Scientist: The target is RNA polymerase factor sigma-70 from Actinomycetes.

Target sequence: MPIQGGGLRAALASVNRQPAVAFYLWRKPEGAYLPLTIDVLRVKGGAITEIVTFHDDQFPRLGLPERLPADGTE

Starting nanobody: QVQLQESGGGLVQAGGSLRLSCAASGQTSSINIMGWFRQAPGKEREFVALIYLNVGIPYYADSVQGRFTISRDNAETTVYLQMNSLKPEDTAVYYCAANRFGRGISLDGYDYWGQGTQVTVSS

Backbone model:
């Protein structure tokens, strides 16, 4: 039985060939995880040298999913 | 509802080392970043180090780069701060903090804070 979220999901992503962590928040009316923020990481030598944060309205421009399904679905 | 417990602070001579620990308990599955901040008397709380838990990639303030190492224990949602080559300027209360929503080093991105542990570096 899938667990319905009231929580947060972090998803690994790539933005302009940089690793990124995208944060999504469960929204009951939509039945999906919707964008919250994304941290784009500049990594050099195994450590981050710069973090750039974008908000939810930037997800389409960055080529990121505008929603994620409930846990356990694909 | 997450609780953070720091340990490992104390008094040490300049050039010495200390290792801080921060154990997270409660609803820890929602924590995505853990980090360390510090506050010296009369100063603003400042960023020291963080680690993105799901990728294991650390980030450091310039003032500690090369001297401090943040790491994690996957099994217990515990992070460590290994502090080497300590200087009197490192004297501060060190706070463990947990971040659920991202935004990197922004202070207001951290929802949970420990009580702090004193680190004193004598010359």
């Amino acid at each position: 039985m899938p667990i319905q979220g009231g929580g947060l999901r972090a998803a690994l992503a790539s933005v302009n060939r940089q690793p990124a962590v995208a944060f999504y928040l469960w929204r009951k009316p939509e039945g999906a995880y919707l964008p919250l923020t994304i941290d784009v990481l500049r990594v050099k030598g195994g450590a981050i040298t710069e973090i750039v944060t974008f908000h939810d309205d930037q997800f389409p421009r960055l080529g990121l999913p505008e929603r994620l399904p409930a846990d356990g679905t694909e | 509802q997450v609780q953070l417990q720091e340990s490992g602070g104390g008094l040490v001579q300049a050039g010495g080392s200390l290792r801080l620990s921060c154990a997270a308990s409660g609803q820890t599955s929602s924590i995505n970043i853990m980090g360390w901040f510090r506050q010296a008397p009369g100063k603003e709380r400042e960023f020291v180090a963080l680690i993105y838990l799901n990728v294991g990639i650390p980030y450091y303030a310039d003032s500690v780069q090369g001297r401090f190492t943040i790491s994690r224990d996957n099994a217990e949602t515990t992070v460590y701060l290994q502090m080497n080559s300590l200087k009197p300027e490192d004297t501060a209360v060190y706070y463990c903090a947990a971040n659920r929503f991202g935004r990197g080093i922004s202070l207001d991105g951290y929802d949970y804070w420990g009580q702090g542990t004193q680190v004193t570096v004598s010359s």

Colleague: Every structure and effect here comes from prediction, with no binding measured.

Scientist: Numbering sequentially along the nanobody, what happens with tyrosine 59 to phenylalanine and arginine 103 to phenylalanine?

Colleague: Predicted affinity falls sharply. Binder Tyr59 originally rests against target Ile48, Thr49 and Ile51, while the binder's Arg103 backbone hydrogen-bonds to target Asp39. The variant has no reliable placement, so the starting design remains the template.

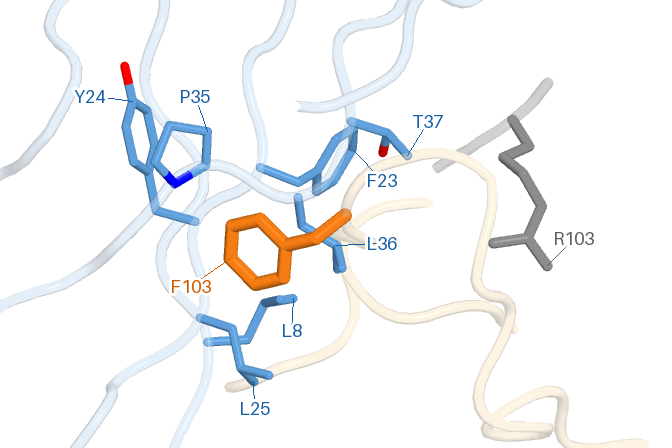
Arginine 103 to phenylalanine, overlaid on the template pose, with the old side chain gray, the new one orange, and target residues including Phe23, Leu36 and Thr37 blue. These views use one predicted model apiece and draw its polar contacts as dashes; the text goes by what most predictions agree on, which may be fewer bonds.

Scientist: And tyrosine 59 to methionine with arginine 103 to serine?

Colleague: This is a far poorer predicted binder, again without a dependable pose. Tyrosine's ring and hydroxyl may suit the target's isoleucines and threonine, but losing arginine could equally be responsible.

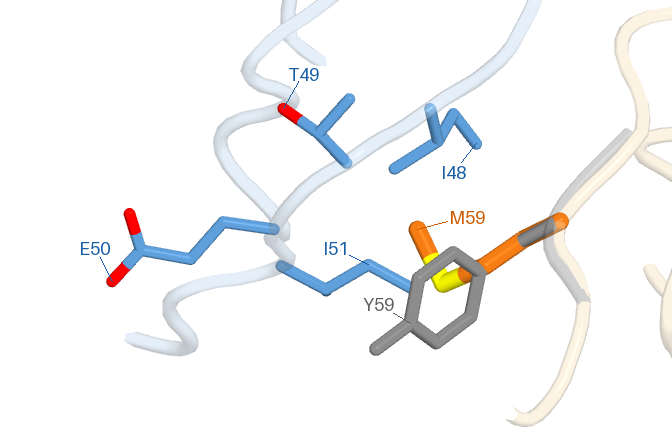
Tyrosine 59 to methionine, overlaid near target Ile48, Thr49 and Ile51.

Scientist: What about asparagine 32 to lysine, proline 58 to threonine, glycine 102 to proline and arginine 103 to phenylalanine?

Colleague: Together they are predicted to be very damaging. In the template, binder Asn32 touches target Phe23, and binder Pro58 meets target Ala47 and forms a backbone hydrogen bond with Ile48. Removing one proline and adding another could reshape both loops, though the new pose is uncertain.

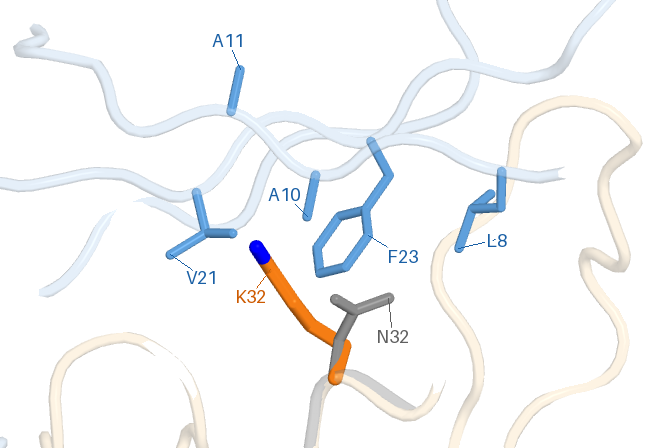
Asparagine 32 to lysine, overlaid near target Val21 and Phe23.

Scientist: Proline 58 to alanine and arginine 100 to lysine?

Colleague: The pair is computed to be strongly unfavorable, and no clear pose emerges. Binder Arg100 only grazes target Leu8 and Phe23, and lysine keeps its charge, so suspicion leans toward losing the proline, which may brace the backbone against target Ile48.

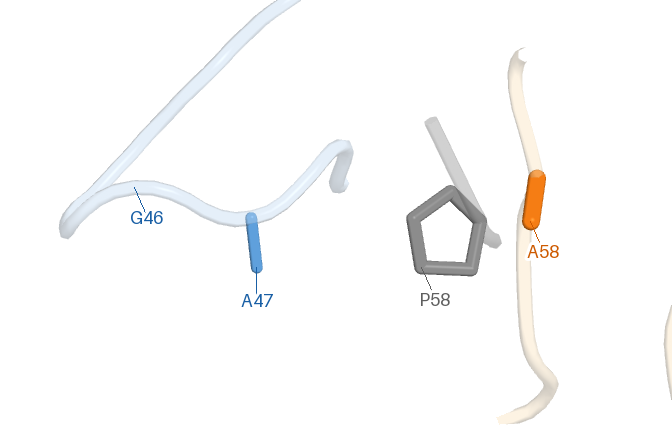
Proline 58 to alanine, beside target Gly46 and Ala47.

Scientist: How about asparagine 54 to leucine, isoleucine 57 to alanine, leucine 107 to valine and aspartate 108 to asparagine?

Colleague: Predicted affinity rises, and this variant becomes the template. In CDR2, Asn54 reaches only target Leu12, whereas Leu54 also covers Ala10 and Ala11, plausibly a better match for that nonpolar strand. The smaller Ala57 keeps target Ile48 but gives up Val43 and Ala47. Binder positions 107 and 108 make no lasting contact before or after.

In CDR3, Phe101 gains target Phe23, while the loop loses its backbone hydrogen bonds to target Thr37 and Asp39. No single substitution can take the credit.

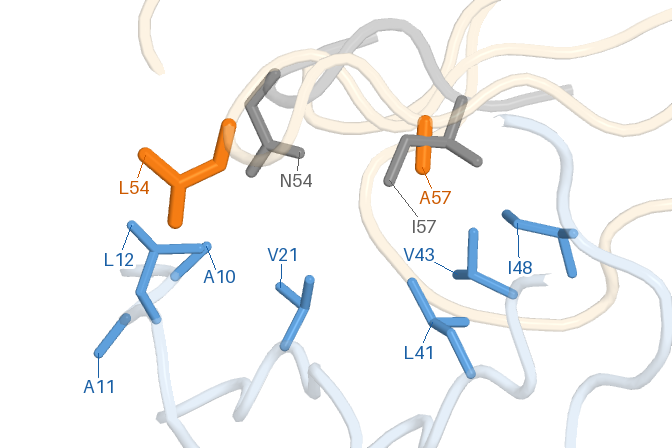
Asparagine 54 to leucine and isoleucine 57 to alanine, with target Ala10, Ala11, Leu12 and Ile48.

Scientist: What do proline 58 to threonine and valine 107 to proline do?

Colleague: They give a poorer predicted binder. Thr58 loses proline's contact with target Ala47 and the backbone bond to Ile48, while binder position 107 still has no stable contact. The pose shifts, taking binder Tyr52 off target Ile48 and Ile51. That fits a bracing role for the binder's Pro58, although the added proline may contribute.

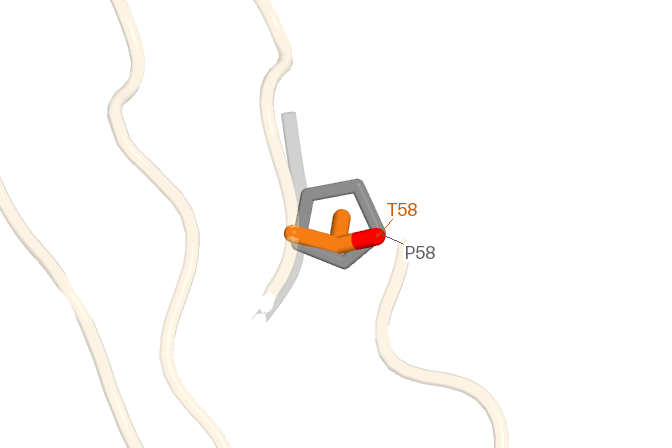
Proline 58 to threonine, with the old binder overlaid on the new pose and no target residue close enough to draw.

Scientist: Proline 58 to valine, tyrosine 59 to asparagine, glycine 102 to alanine and arginine 103 to glutamate?

Colleague: Predicted affinity falls steeply, leaving no trustworthy pose. Binder Gly102 and Arg103 only skim the target in this template, so disturbing the CDR2 contacts around target Ile48 seems the likelier cause.

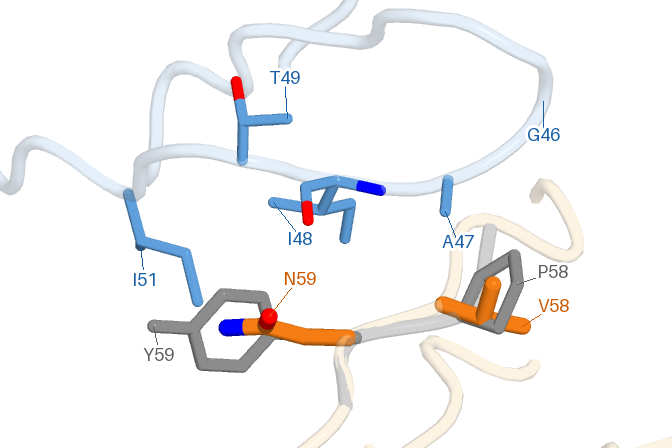
Tyrosine 59 to asparagine and proline 58 to valine, overlaid near target Ala47, Ile48 and Ile51.

Scientist: And asparagine 32 to lysine, alanine 57 to methionine, arginine 100 to methionine and glycine 102 to glutamine?

Colleague: That set is computed to be unfavorable. Lys32 keeps target Phe23 and adds a salt bridge to Asp39, but the binder sits differently. Its position 57 moves from target Ile48 to Leu12, position 100 loses target Ile3, and its Gln102 finds no steady partner. A new charge pair need not improve the whole interface.

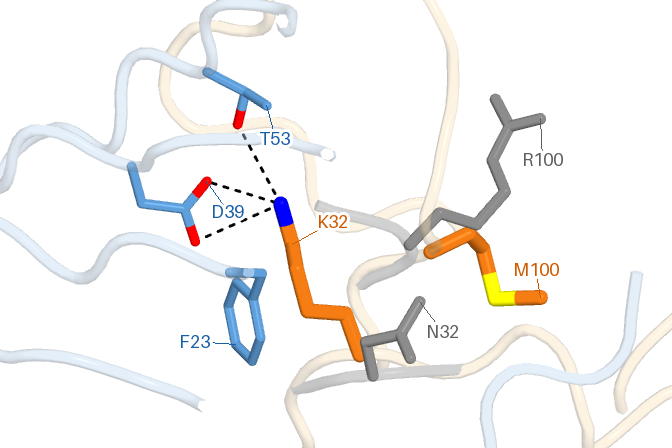
Asparagine 32 to lysine and arginine 100 to methionine, overlaid in the new pose with target Phe23, Asp39 and Thr53.

Scientist: What about asparagine 32 to serine with arginine 100 to methionine?

Colleague: The pair is predicted to be advantageous, and both enter the template. Ser32 in CDR1 still touches target Phe23. Met100 keeps arginine's contact with target Ile3 and adds Gln4. The smaller serine or the uncharged methionine may fit more easily, but their effects are not separated.

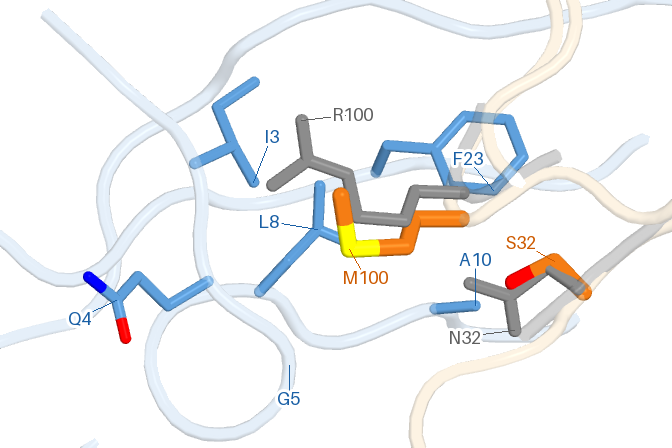
Arginine 100 to methionine and asparagine 32 to serine, with target Ile3, Gln4 and Phe23.

Scientist: Tyrosine 52 to leucine and leucine 54 to isoleucine?

Colleague: Predicted affinity falls a long way, and the placement is unresolved. Binder Tyr52 lies against target Val21, Leu41, Ile48 and Ile51 and hydrogen-bonds to Asp39. Leucine cannot supply that bond, and isoleucine's branching near the backbone may fit position 54 less well.

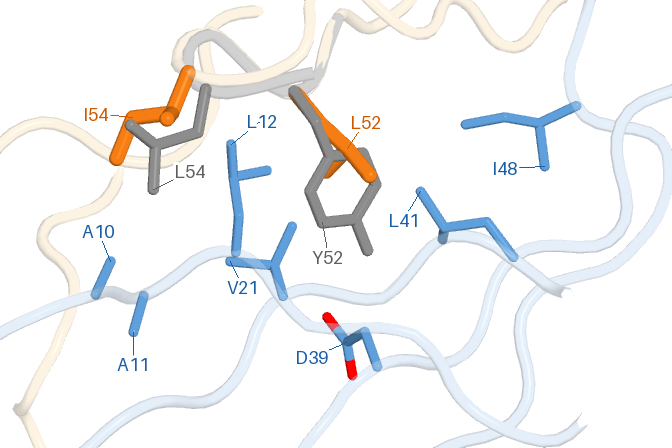
Tyrosine 52 to leucine and leucine 54 to isoleucine, overlaid near target Leu12, Val21 and Asp39.

Scientist: How do tyrosine 52 to glycine, leucine 54 to tryptophan, tyrosine 59 to phenylalanine and phenylalanine 101 to tryptophan fare?

Colleague: They make a much poorer predicted binder, with no credible pose. Glycine removes a central side chain. Binder Phe101 already nestles against target Ile3, Leu8, Phe23 and Leu36, where tryptophan might be too bulky.

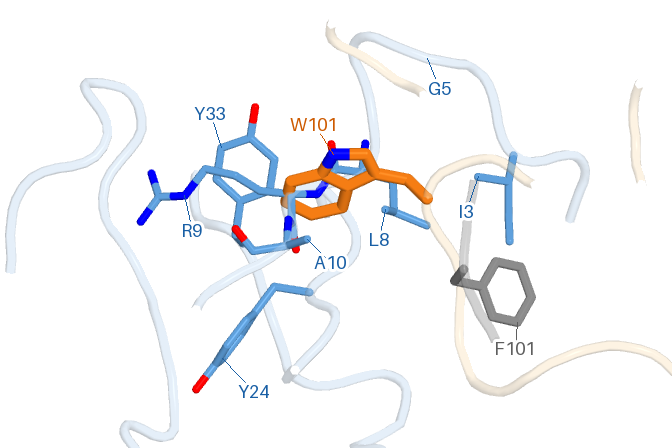
Phenylalanine 101 to tryptophan, overlaid near target Ile3, Leu8 and Tyr24.

Scientist: Serine 32 to glutamine, tyrosine 52 to serine, alanine 57 to leucine and tyrosine 59 to glutamate?

Colleague: These are computed to be highly unfavorable. The new contacts are uncertain, but both binder tyrosines normally cover target Ile48 and Ile51. A small polar residue and a charged one probably serve that greasy surface poorly.

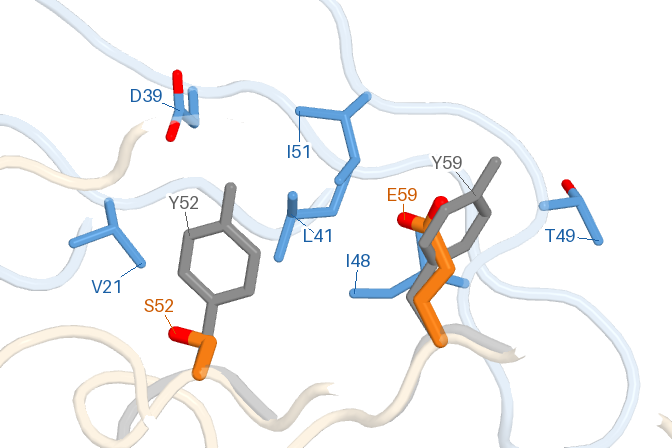
Tyrosine 52 to serine and tyrosine 59 to glutamate, overlaid near target Asp39, Ile48 and Ile51.

Scientist: And serine 30 to threonine, valine 55 to tryptophan, phenylalanine 101 to tryptophan and glycine 102 to methionine?

Colleague: The combination is predicted to be severely damaging. Binder Ser30 touches target Gly5, and binder Val55 touches target Leu12. Every substitution adds bulk at or near the interface, so crowding is plausible, though there is no reliable pose to confirm it.

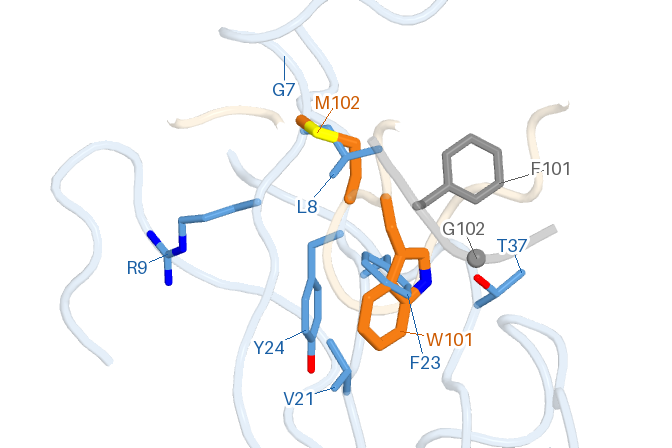
Phenylalanine 101 to tryptophan and glycine 102 to methionine, overlaid near target Leu8, Phe23 and Thr37.

Scientist: Tyrosine 52 to valine with leucine 54 to valine?

Colleague: There is a large fall in predicted affinity, and no settled pose. The short valines presumably cannot cover the same nonpolar surface, and neither has a hydroxyl for target Asp39.

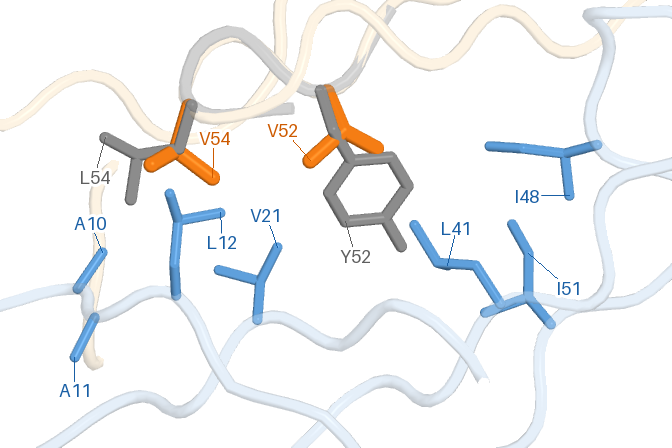
Tyrosine 52 and leucine 54 to valine, overlaid near target Ala10, Leu12, Val21 and Leu41.

Scientist: What about tyrosine 52 to glycine and phenylalanine 101 to histidine?

Colleague: This variant is a far poorer predicted binder and cannot be placed with confidence. Besides losing tyrosine, it offers a more polar ring to target Leu8, Phe23 and Leu36, probably weakening both hydrophobic patches.

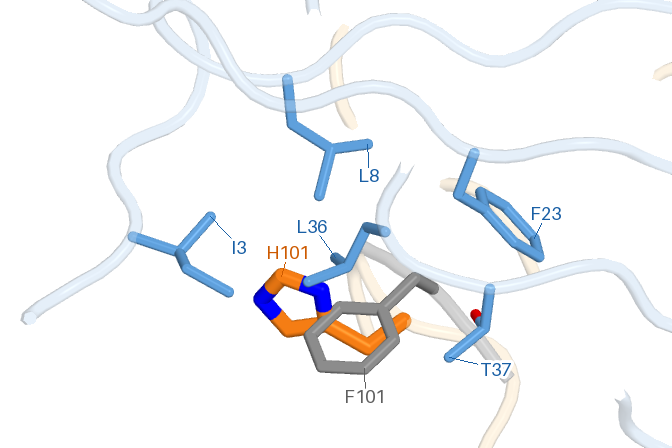
Phenylalanine 101 to histidine, overlaid near target Leu8, Phe23 and Leu36.

Scientist: Leucine 54 to phenylalanine and alanine 57 to isoleucine?

Colleague: Predicted affinity falls heavily. Phe54 retains target Ala10 but loses Ala11 and Leu12, suggesting that a flat ring follows this strand less well than leucine. Ile57 reaches only target Ile48, as alanine does, and binder Met100 loses target Gln4.

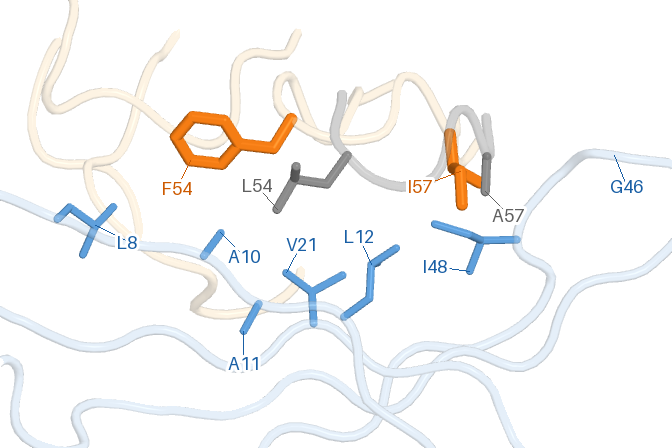
Leucine 54 to phenylalanine and alanine 57 to isoleucine, with target Ala10, Leu12 and Ile48.

Scientist: How about methionine 100 to arginine and tyrosine 110 to tryptophan?

Colleague: The pair is computed to be favorable and joins the template. The restored Arg100 gives up methionine's contacts with target Ile3 and Gln4 and merely brushes Leu8 and Phe23. Neither ring at binder position 110 engages the target consistently, so the contacts do not explain the gain.

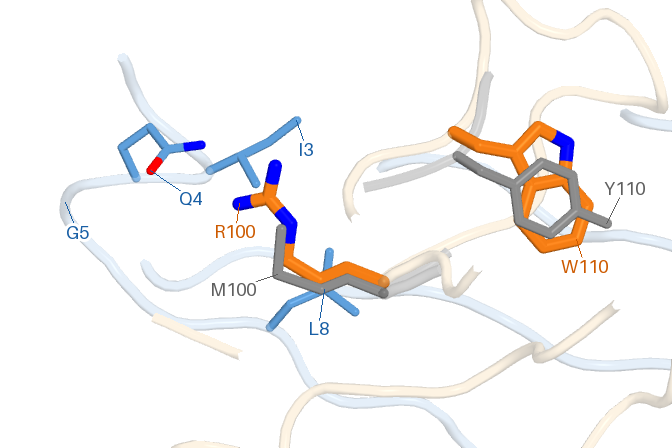
Methionine 100 to arginine and tyrosine 110 to tryptophan, with target Ile3, Gln4 and Leu8.

Scientist: And tyrosine 52 to phenylalanine with leucine 54 to phenylalanine?

Colleague: They are predicted to be very damaging. In a changed pose, Phe52 keeps target Val21 and Leu41 but loses Asp39, Ile48 and Ile51. Phe54 trades target Ala11 and Leu12 for Ile3, Leu8 and Phe23. The missing hydroxyl may matter, but phenylalanine at 54 also appears in a poor variant that retains it.

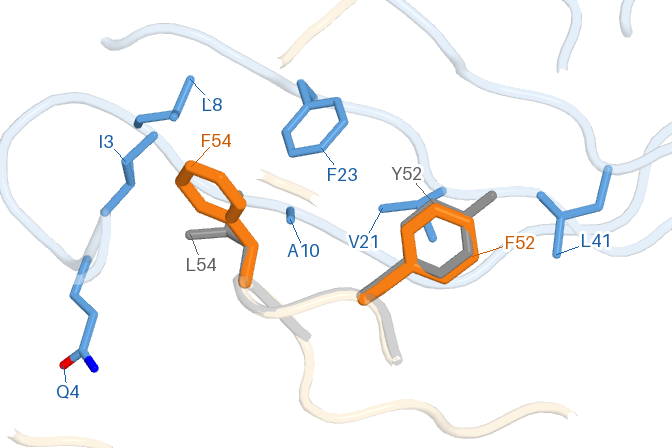
Leucine 54 and tyrosine 52 to phenylalanine, overlaid in the new pose with target Leu8, Val21, Phe23 and Leu41.

Scientist: Which design is best overall?

Colleague: The template carrying Ser32, Leu54, Ala57, Val107, Asn108 and Trp110, with arginine back at 100. It is a far better predicted binder than the start, with a confidently modelled interface.

Final sequence: QVQLQESGGGLVQAGGSLRLSCAASGQTSSISIMGWFRQAPGKEREFVALIYLLVGAPYYADSVQGRFTISRDNAETTVYLQMNSLKPEDTAVYYCAANRFGRGISVNGWDYWGQGTQVTVSS

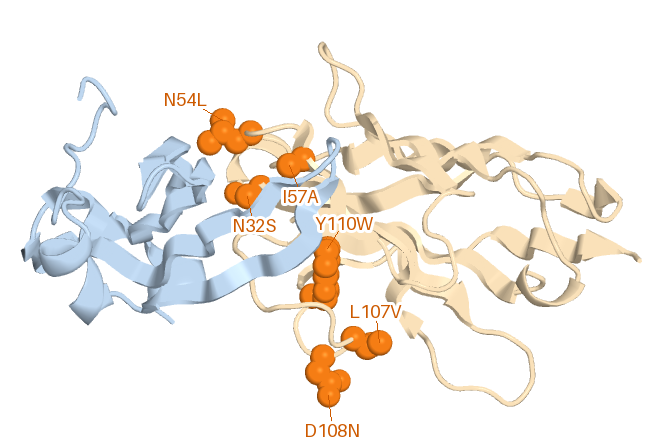
The final complex, with the target pale blue, the binder pale orange and side chains that differ from the start as orange spheres.

Scientist: What does this target want from a binder?

Colleague: The predictions favor close-fitting nonpolar cover of its strands, mostly from CDR2. Binder Tyr52 supplies a ring for the patch around target Val21, Leu41 and Ile48, plus a hydrogen bond to Asp39. Binder Leu54 follows target Ala10 to Leu12, with the binder's Val55 alongside. A small alanine at 57, proline at 58 and tyrosine at 59 surround target Ile48, preserving the backbone bond, while framework Tyr60 meets target Ala47. From the other loops, Phe101 covers target Leu8, Phe23 and Leu36, and a small serine at 32 suffices beside target Phe23.

They disfavor replacing the binder's Tyr52, Pro58, Tyr59 or Phe101, or swapping its Leu54 for an aromatic or beta-branched residue. Because the substitutions all come in groups, these preferences for individual positions remain inferences.